# Shaping an antibody against a FlbD family protein

The target is a flagellar FlbD family protein from Actinomycetota, or possibly one domain of it. The site combines threonine-rich strands, nearby loops and a helix bearing both acidic and basic side chains.

Target sequence: MITVTRRNGTTFALNPDLIERVEATPDTVVTLVSGTKYVVAESVDDIVAKVCHFRAAVLTASTSPHAAPAPPVRLHSISTTTER

Starting antibody Fv: VH: EVQLQESGPSLVKPSQTLSLTCSVTGDSVTSGLRSWIRKFPGNKLEYMGYISPEGDTNYHPSLKSRISITRDTSKNQYYLQLNSVTTEDTATYYCARLLSEYWGQGTSVTVSS VL: DIVLTQSPATLSVTPGDSVSLSCRASQSVFDQLHWYQQKSHESPRLLIKYTFMLNSGIPSRFSGSGSGTDFTLSINSVETEDFGMYFCQQNFDQSYTFGGGTKLEIK

Here is the predicted structure of the unmutated complex.
């Protein structure tokens, strides 16, 4: 879930998997695959960054932080490949 | 290009109403959440309230009984009224579009006899 | 109301030090936490929005992290222009609460 802010200043959580498109007209409009539209206070770039950050957080969680701590080697192997 | 500027009295007597104006240029007053924020002596910031694009208002609970935020779209201005002021209302008052870089320069208001 | 508690109240450092400023919320605000800088005789300046997003024109030595109730503003290698007040603000609910501030001053 990502948080978004309506024009009236109230906040709600939105499932980013349901977003079809985000446009500025000139207000930011989030259009869901259902056809539902929300006018939000965040910019298009803000929404894109929130979705990217959410997807990164999901990937980090999938390395099993809720199970017995993952051995550092698995995370180290990914980081070592990036650093090299 | 976008500018906000506060105007109004710098001195108000206790029990009177403080009235301030925010003049907006380079942007519509109906764009974003148009707010008033104040800074007390001692560097404490307080959110006071906002008016939304549709004209809905939201006020800090501690001020709700004596605050009013209004606007005039034809003048591209919005306003603060704070009733029954006391010396505790002495502060620098800012108008700002919430969650943005667009702030006024601030206006110092002293409440004193 | 959601209360934001900033610590420390004052942080004295030498230019070139790296520092971290804390903001703790009384309940979860998710990522709806923003950071402002205010120098003497200036209006507040938005540094970080939504916990981690560096605002346009803000130097990359500033960064934000955290989630839920615990948030951190980090300044890598403090410069003389960085001294002043730092405030967090939440917009998760309509109270738009500011923290009490942290003063960053020269040692």
């Amino acid at each position: 879930m990502i948080t978004v802010t309506r024009r009236n200043g109230t906040t709600f959580a939105l499932n980013p998997d349901l977003i079809e498109r985000v446009e500025a007209t000139p207000d930011t409009v989030v259009t869901l695959v259902s056809g539902t539209k929300y006018v939000v206070a965040e910019s298009v770039d803000d929404i894109v960054a929130k979705v990217c950050h959410f997807r990164a957080a999901v990937l980090t969680a999938s390395t099993s932080p809720h199970a017995a701590p993952a051995p550092p080697v698995r995370l180290h192997s990914i980081s070592t490949t990036t650093e090299r | 290009e976008v500018q906000l500027q506060e105007s109004g009295p710098s001195l108000v007597k206790p029990s009177q109403t403080l009235s301030l104006t925010c003049s907006v240029t380079g942007d519509s007053v109906t764009s974003g959440l148009r707010s008033w924020i104040r800074k007390f002596p001692g560097n404490k910031l307080e959110y006071m309230g906002y008016i939304s694009p549709e004209g809905d208002t939201n006020y800090h609970p501690s001020l709700k009984s004596r605050i009013s935020i209004t606007r005039d779209t034809s003048k591209n201005q919005y306003y603060l009224q704070l009733n029954s002021v006391t010396t505790e209302d002495t502060a620098t008052y800012y108008c700002a579009r919430l969650l943005s870089e667009y702030w006024g320069q601030g206006t110092s208001v002293t409440v004193s006899s | 109301d959601i209360v934001l508690t900033q610590s420390p109240a004052t942080l004295s450092v030498t230019p070139g030090d790296s520092v971290s400023l804390s903001c703790r919320a009384s309940q979860s605000v998710f990522d709806q936490l923003h950071w402002y800088q205010q120098k003497s005789h200036e209006s507040p300046r938005l540094l970080i929005k939504y916990t981690f997003m560096l605002n346009s024109g803000i130097p990359s030595r500033f960064s934000g992290s955290g989630s839920g109730t615990d948030f951190t503003l980090s300044i890598n290698s403090v410069e003389t222009e960085d001294f002043g007040m730092y405030f967090c603000q939440q917009n998760f609910d309509q109270s738009y609460t500011f923290g009490g501030g942290t003063k960053l001053e020269i040692k």

Every structure and binding effect here comes from computation, and none from measurement. Residues are numbered sequentially along each chain, not by an antibody scheme. Each variant is compared with the parent sequence, meaning the best design so far.

## Heavy-chain Met33 and Lys56, light-chain Tyr52

Q: With methionine in place of heavy-chain Leu33, lysine in place of heavy-chain Asp56 and tyrosine in place of light-chain Phe52, does the antibody bind more or less avidly?

A: Less avidly, the prediction suggests, so the parent sequence stays. Methionine still rests on target Gly9, while lysine loses a faint touch on target Asn8. Tyrosine keeps target His53 but gives up Ala49. No single edit can be blamed.

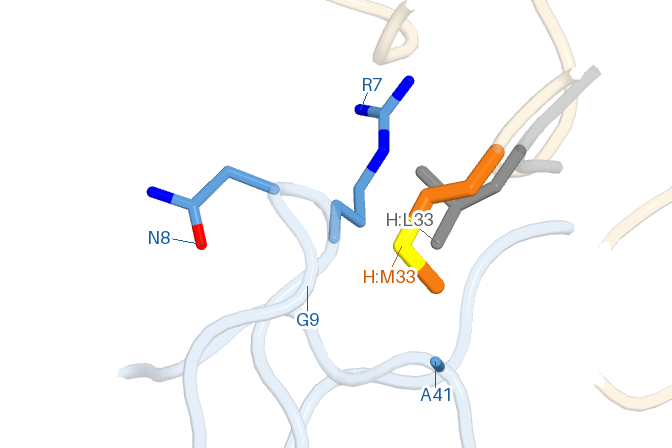
Methionine in place of heavy-chain Leu33 near target Arg7, Asn8 and Gly9, with the old side chain gray, the new one orange and target residues blue. Each close-up shows one of several predicted models, with close polar atoms joined by dashes; only those that persist from model to model count as bonds in the text.

## Arginine at light-chain 50

Q: Is arginine in place of light-chain Tyr50 harmful or helpful?

A: Very harmful to predicted binding, and it is dropped. Tyrosine hydrogen-bonds to target Glu42 and lies against both Glu42 and Lys50. Arginine might suit the glutamate yet repel the lysine, though this variant cannot be placed reliably enough to tell.

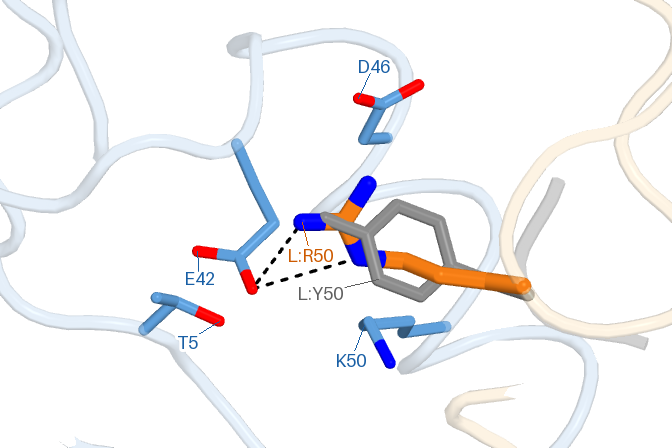
Arginine in place of light-chain Tyr50, with target Glu42, Asp46 and Lys50.

## Isoleucine at light-chain 53

Q: What's the likely effect of isoleucine in place of light-chain Met53?

A: A predicted gain in binding, and the edit is kept. Methionine lies across Asp46, Ala49 and Lys50 of the target helix, whereas isoleucine meets only Asp46 and Ala49. The contacts do not explain the gain, but a stiffer, branched side chain may cost less to hold in position.

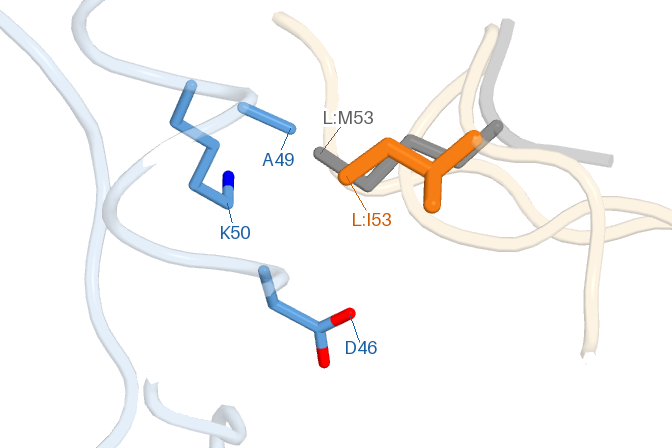
Isoleucine in place of light-chain Met53, with target Asp46, Ala49 and Lys50.

## Glycine at light-chain 52

Q: Can the variant with glycine in place of light-chain Phe52 out-bind the parent sequence?

A: No, it is predicted to fall short. The ring covers target Ala49, Lys50 and His53, while glycine hardly reaches His53. Light-chain Ile53 also shifts from target Asp46 to His53. Removing the side chain probably leaves this stretch of helix poorly covered.

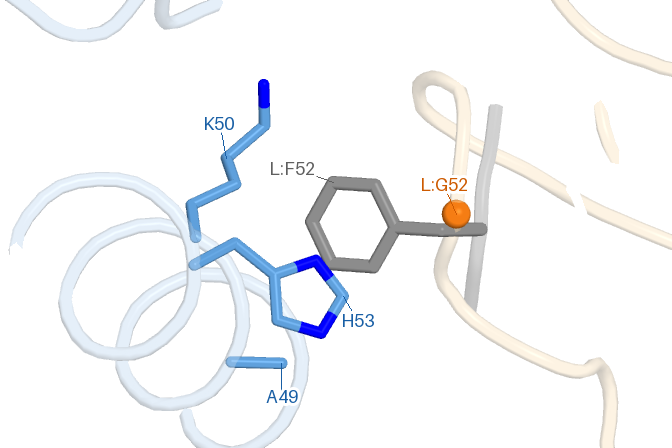
Glycine in place of light-chain Phe52, with target Ala49, Lys50 and His53.

## Methionine at light-chain 32

Q: Should methionine in place of light-chain Gln32 go into the affinity-maturation round?

A: Optional; predicted binding seems unaffected, and the parent sequence keeps glutamine. Hydrogen bonds to target Thr3 and Lys50 give way to packing that extends from Thr3 to Val4 and Thr11. The polar loss and nonpolar gain may roughly cancel.

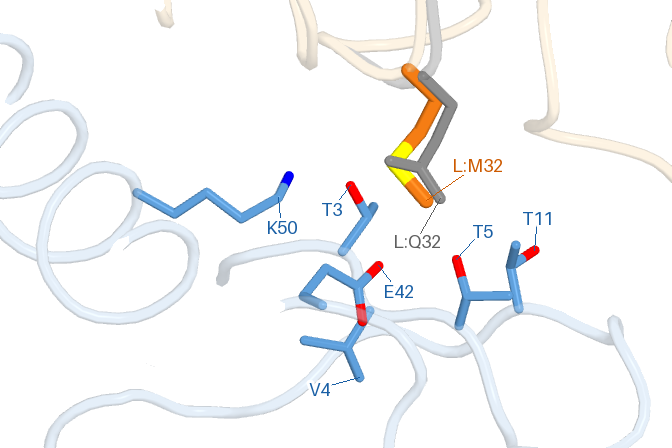
Methionine in place of light-chain Gln32, with target Thr3, Val4, Thr11 and Lys50.

## Serine at light-chain 30

Q: What would you predict for target engagement with serine in place of light-chain Phe30?

A: Stronger engagement is predicted, and serine is carried forward. Phenylalanine leans on target Thr3, whereas serine hydrogen-bonds to it. Light-chain Asp31 and Gln32 lose their bonds to that threonine, and light-chain Phe92 now packs against it. A small hydroxyl-bearing residue may suit threonine's own hydroxyl while leaving room for a neighbour.

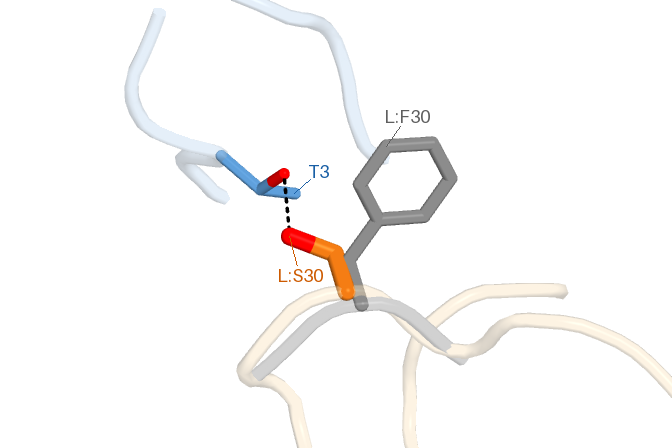
Serine in place of light-chain Phe30, with target Thr3.

## Arginine at light-chain 50, in the updated parent sequence

Q: With arginine in place of light-chain Tyr50 in this new background, does the antibody bind more or less avidly?

A: Far less avidly, by prediction. Here tyrosine nestles against target Glu42, Asp46 and Lys50 without a hydrogen bond, and arginine again yields no dependable structure. This suggests that the ring's fit matters in itself, and that nearby acids do not guarantee a home for positive charge.

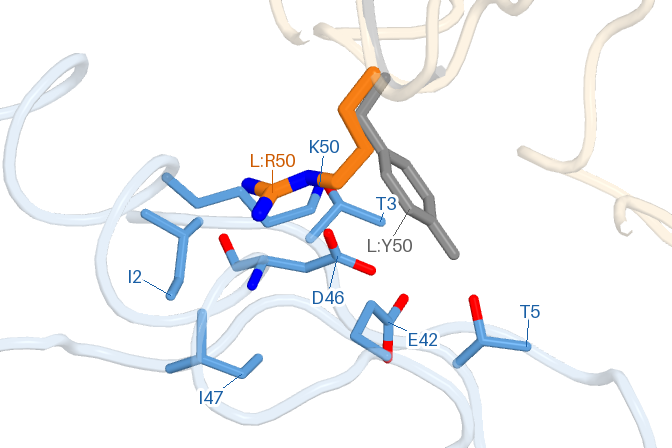
Arginine in place of light-chain Tyr50, laid onto the earlier design's pose, with target Glu42, Asp46 and Lys50.

## Heavy-chain Ser33 and His50, light-chain Gln31

Q: Is it harmful or helpful to put serine in place of heavy-chain Leu33, histidine in place of heavy-chain Tyr50 and glutamine in place of light-chain Asp31?

A: Very harmful, as modelled. Packing on target Gly9, a hydrogen bond to the target Asn8 backbone and a salt bridge to target Lys50 all give way to glancing contacts. Heavy-chain Glu54 also ends up near the like-charged target Asp27. These costs cannot be separated here.

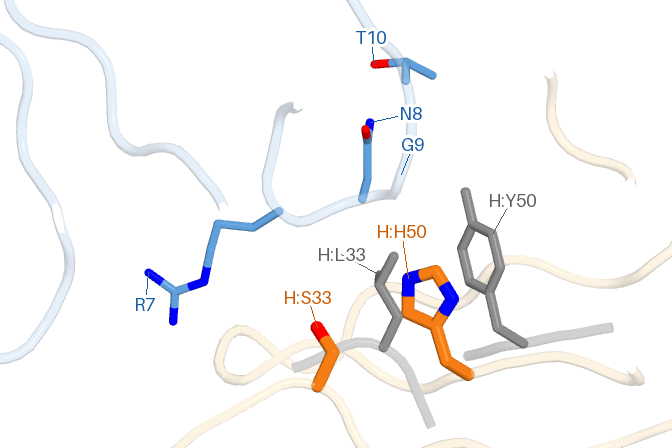
Histidine in place of heavy-chain Tyr50 and serine in place of heavy-chain Leu33, with target Arg7, Asn8 and Gly9.

## Tyrosine at light-chain 31

Q: What's the likely effect of tyrosine in place of light-chain Asp31?

A: A large loss in predicted binding. Tyrosine reaches target His53 but forfeits the salt bridge to target Lys50. Light-chain Gln32 also loses its bond to that lysine, and light-chain Tyr50 and Phe92 lose some packing. The aspartate's charge probably anchors this region in a way that bulk cannot.

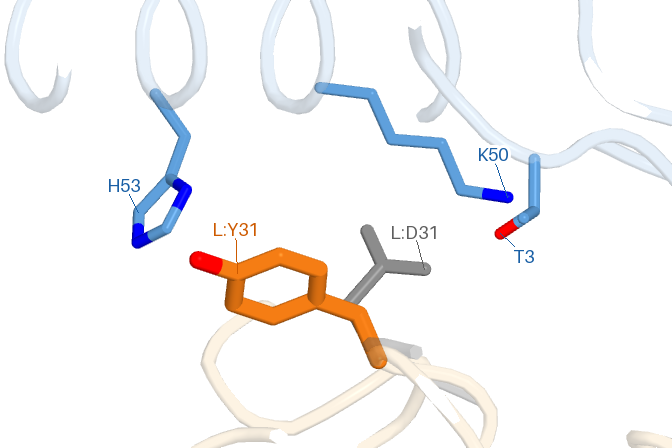
Tyrosine in place of light-chain Asp31, with target Thr3, Lys50 and His53.

## Light-chain Met32, Tyr92 and Arg96

Q: Can a light-chain variant with methionine in place of Gln32, tyrosine in place of Phe92 and arginine in place of Tyr96 out-bind the parent sequence?

A: Yes, it is predicted to, and all three edits are kept. Methionine stays against target Thr3 but loses hydrogen bonds to Thr5 and Lys50, and light-chain Asn91 also releases target Thr5. The new tyrosine preserves packing on target Thr3 and a backbone bond to Thr11, while arginine preserves the bond to the target Gly9 backbone. These contacts leave the gain unexplained, and no one edit earns the credit.

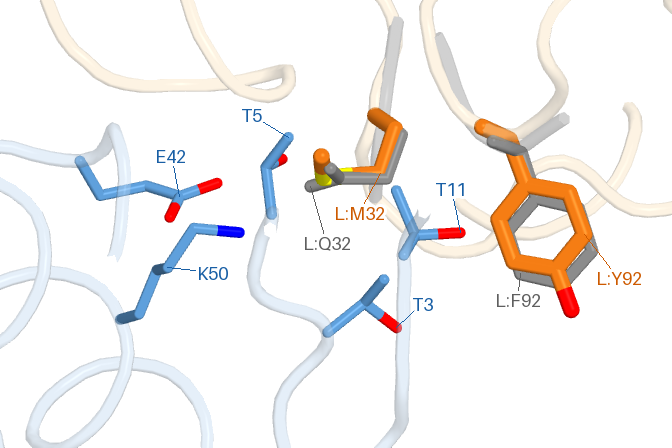
Methionine in place of light-chain Gln32 and tyrosine in place of light-chain Phe92, with target Thr3, Thr5, Thr11 and Lys50.

## Isoleucine at heavy-chain 33

Q: Should isoleucine in place of heavy-chain Leu33 go into the affinity-maturation round?

A: Optional; computed binding is about the same, so leucine stays. Leucine sits against target Gly9, while isoleucine only brushes Arg7, Asn8 and Gly9. The position seems to tolerate a similarly sized hydrophobic residue despite looser contact.

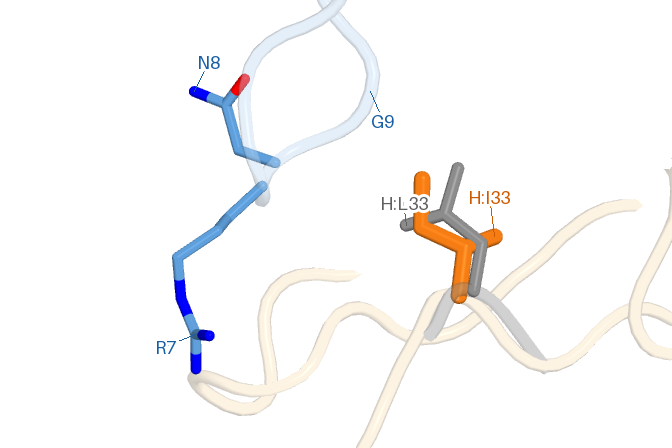
Isoleucine in place of heavy-chain Leu33, with target Arg7, Asn8 and Gly9.

## Alanine at light-chain 91

Q: What happens to target engagement with alanine in place of light-chain Asn91?

A: It probably weakens, going by the prediction. Either residue merely grazes target Thr11, but with alanine, light-chain Arg96 loses its hydrogen bond to the target Gly9 backbone. Asparagine may act indirectly by holding its loop in shape.

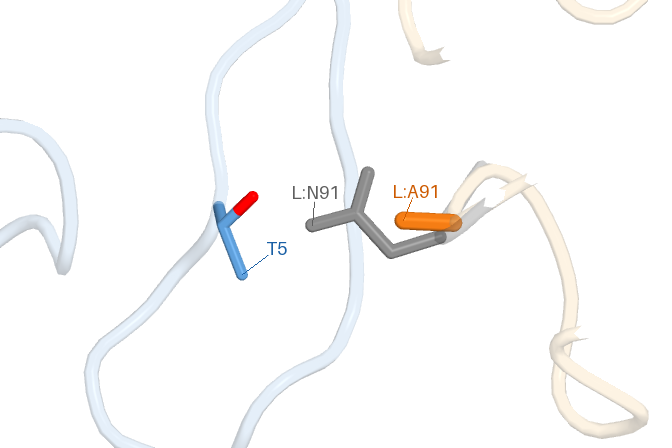
Alanine in place of light-chain Asn91, with target Thr5.

## Methionine at light-chain 55

Q: With methionine in place of light-chain Asn55, does the antibody bind more or less avidly?

A: Less avidly, as modelled. Neither residue makes lasting contact with the target, so any cause is presumably indirect. Light-chain Lys49 and Tyr50 lose their packing against target Asp46, and light-chain Tyr92 comes off target Thr3, suggesting a shift in how the antibody sits.

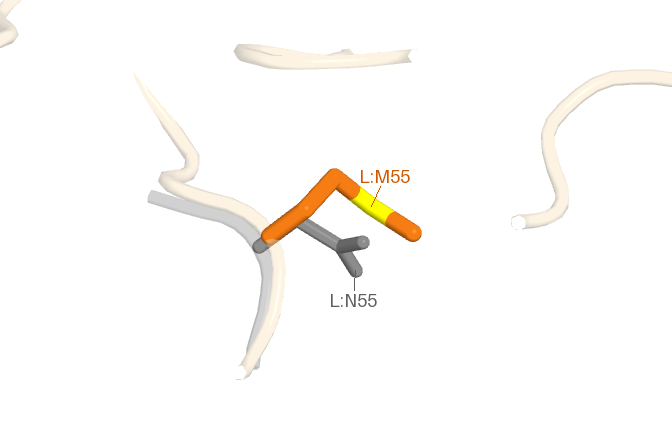
Methionine in place of light-chain Asn55, with no target residue close enough to draw.

## Heavy-chain Leu50, light-chain Gln32 and Lys50

Q: Is it harmful or helpful to put leucine in place of heavy-chain Tyr50, glutamine in place of light-chain Met32 and lysine in place of light-chain Tyr50?

A: Very harmful, the computation indicates. In the parent sequence, the heavy-chain tyrosine bonds to the target Asn8 backbone, methionine meets target Thr3, and the light-chain tyrosine spans target Glu42, Asp46 and Lys50. The new contacts are too uncertain to read. The loss echoes the earlier replacements of light-chain Tyr50, but the other edits may contribute.

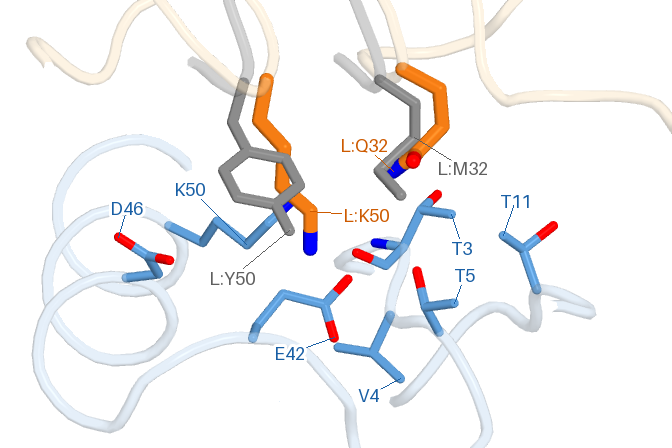
Lysine in place of light-chain Tyr50 and glutamine in place of light-chain Met32, laid onto the earlier design's pose, with target Thr3, Glu42, Asp46 and Lys50.

## Valine at light-chain 52

Q: What's the likely effect of valine in place of light-chain Phe52?

A: A loss in binding is expected. Valine keeps target His53 but misses Ala49. Light-chain Tyr50 also loses its bond to target Glu42, and light-chain Ile53 leaves target Asp46. Hydrophobicity alone seems insufficient without phenylalanine's reach.

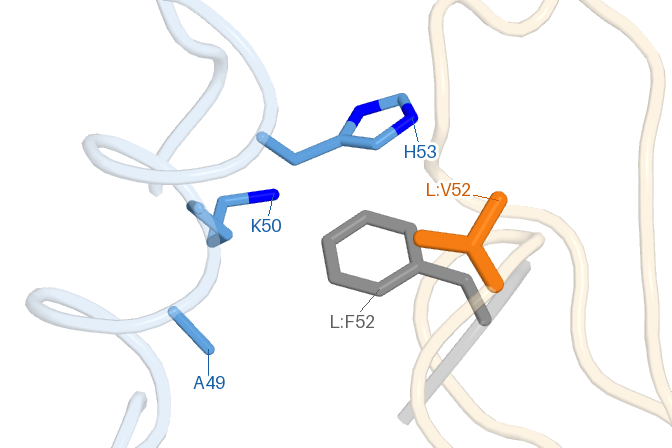
Valine in place of light-chain Phe52, with target Ala49, Lys50 and His53.

## Heavy-chain Arg52, light-chain Pro50 and His91

Q: Can a variant with arginine in place of heavy-chain Ser52, proline in place of light-chain Tyr50 and histidine in place of light-chain Asn91 out-bind the parent sequence?

A: No, it is predicted to fall far short. Arginine turns a faint touch on target Asn8 into packing and a bond to its backbone, and histidine, like asparagine, only skims target Thr11. Proline retains target Lys50 but abandons Glu42 and Asp46. Losing the tyrosine plausibly outweighs the new contact, although this variant does not isolate it.

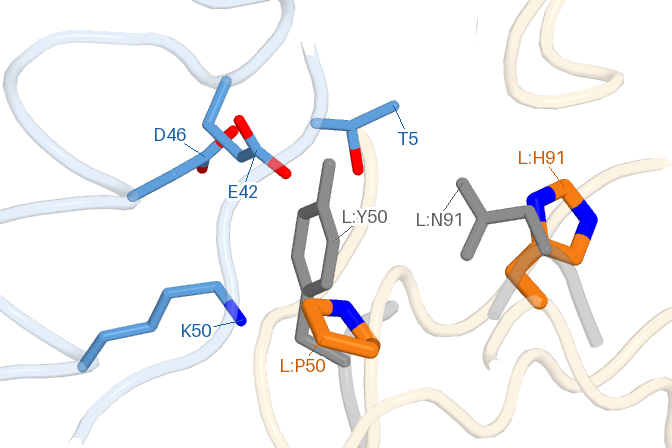
Proline in place of light-chain Tyr50 and histidine in place of light-chain Asn91, with target Thr5, Glu42, Asp46 and Lys50.

## Light-chain Ser49, Val53 and Phe92

Q: Should a light chain with serine in place of Lys49, valine in place of Ile53 and phenylalanine in place of Tyr92 go into the affinity-maturation round?

A: No; it severely undermines predicted binding. In the parent sequence, lysine forms a salt bridge with target Asp46, isoleucine covers Asp46 and Ala49, and tyrosine meets target Thr3 and Thr11. Serine cannot supply that charge, but without a trustworthy structure for the variant, the cause stays open.

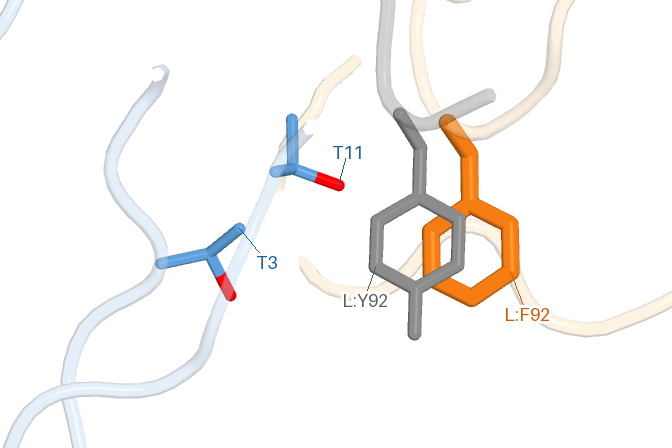
Phenylalanine in place of light-chain Tyr92, laid onto the earlier design's pose, with target Thr3 and Thr11.

## Leucine at light-chain 49

Q: What would you predict for target engagement with leucine in place of light-chain Lys49?

A: Far weaker engagement is expected. This framework lysine both lies against target Asp46 and pairs with its charge, and with leucine no reliable binding arrangement emerges. Leucine offers hydrocarbon without charge, so the salt bridge probably matters greatly, which would also fit the serine-containing variant.

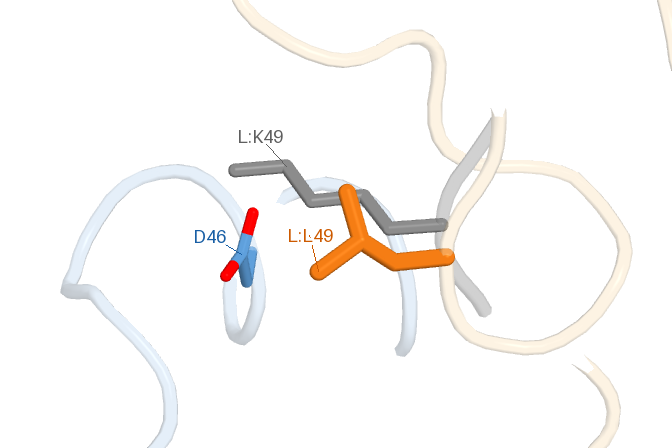
Leucine in place of light-chain Lys49, with target Asp46.

## The resulting design

The best design overall is the variant that introduces light-chain Met32, Tyr92 and Arg96 on top of light-chain Ile53 and Ser30. Its heavy chain is unchanged, and it is predicted to bind far better than the starting antibody, with a confidently modelled interface.

Final sequence: VH: EVQLQESGPSLVKPSQTLSLTCSVTGDSVTSGLRSWIRKFPGNKLEYMGYISPEGDTNYHPSLKSRISITRDTSKNQYYLQLNSVTTEDTATYYCARLLSEYWGQGTSVTVSS VL: DIVLTQSPATLSVTPGDSVSLSCRASQSVSDMLHWYQQKSHESPRLLIKYTFILNSGIPSRFSGSGSGTDFTLSINSVETEDFGMYFCQQNYDQSRTFGGGTKLEIK

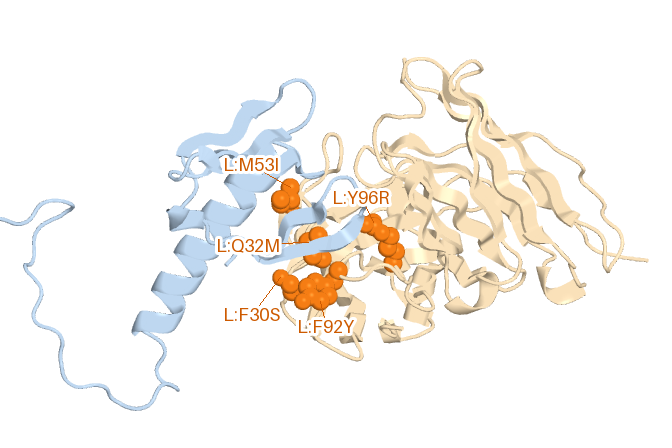
The whole final complex, with the target pale blue, the antibody pale orange and the side chains that differ from the start as orange spheres.

## What this target wants from a binder

Along the target helix, the predictions favor matched charges: light-chain Lys49 opposite target Asp46, and light-chain Asp31 opposite target Lys50. They also favor tyrosine at light-chain 50 across target Glu42, Asp46 and Lys50, phenylalanine at light-chain 52 over target Ala49 and His53, and branched isoleucine beside it.

At target Thr3, they favor small, polar serine at light-chain 30. Light-chain Met32, Tyr92 and Arg96, which meet target Thr3, Thr11 and Gly9, are supported only as a set. Heavy-chain Tyr50 and Glu54 hold target Asn8 and Arg7, though neither is tested alone, and heavy-chain 33 accepts leucine or isoleucine.

The predictions argue against removing either light-chain salt bridge, putting a basic residue in place of light-chain Tyr50, or shrinking light-chain Phe52. They also favor keeping light-chain Asn55 and Asn91, which seem to matter despite little or no direct contact.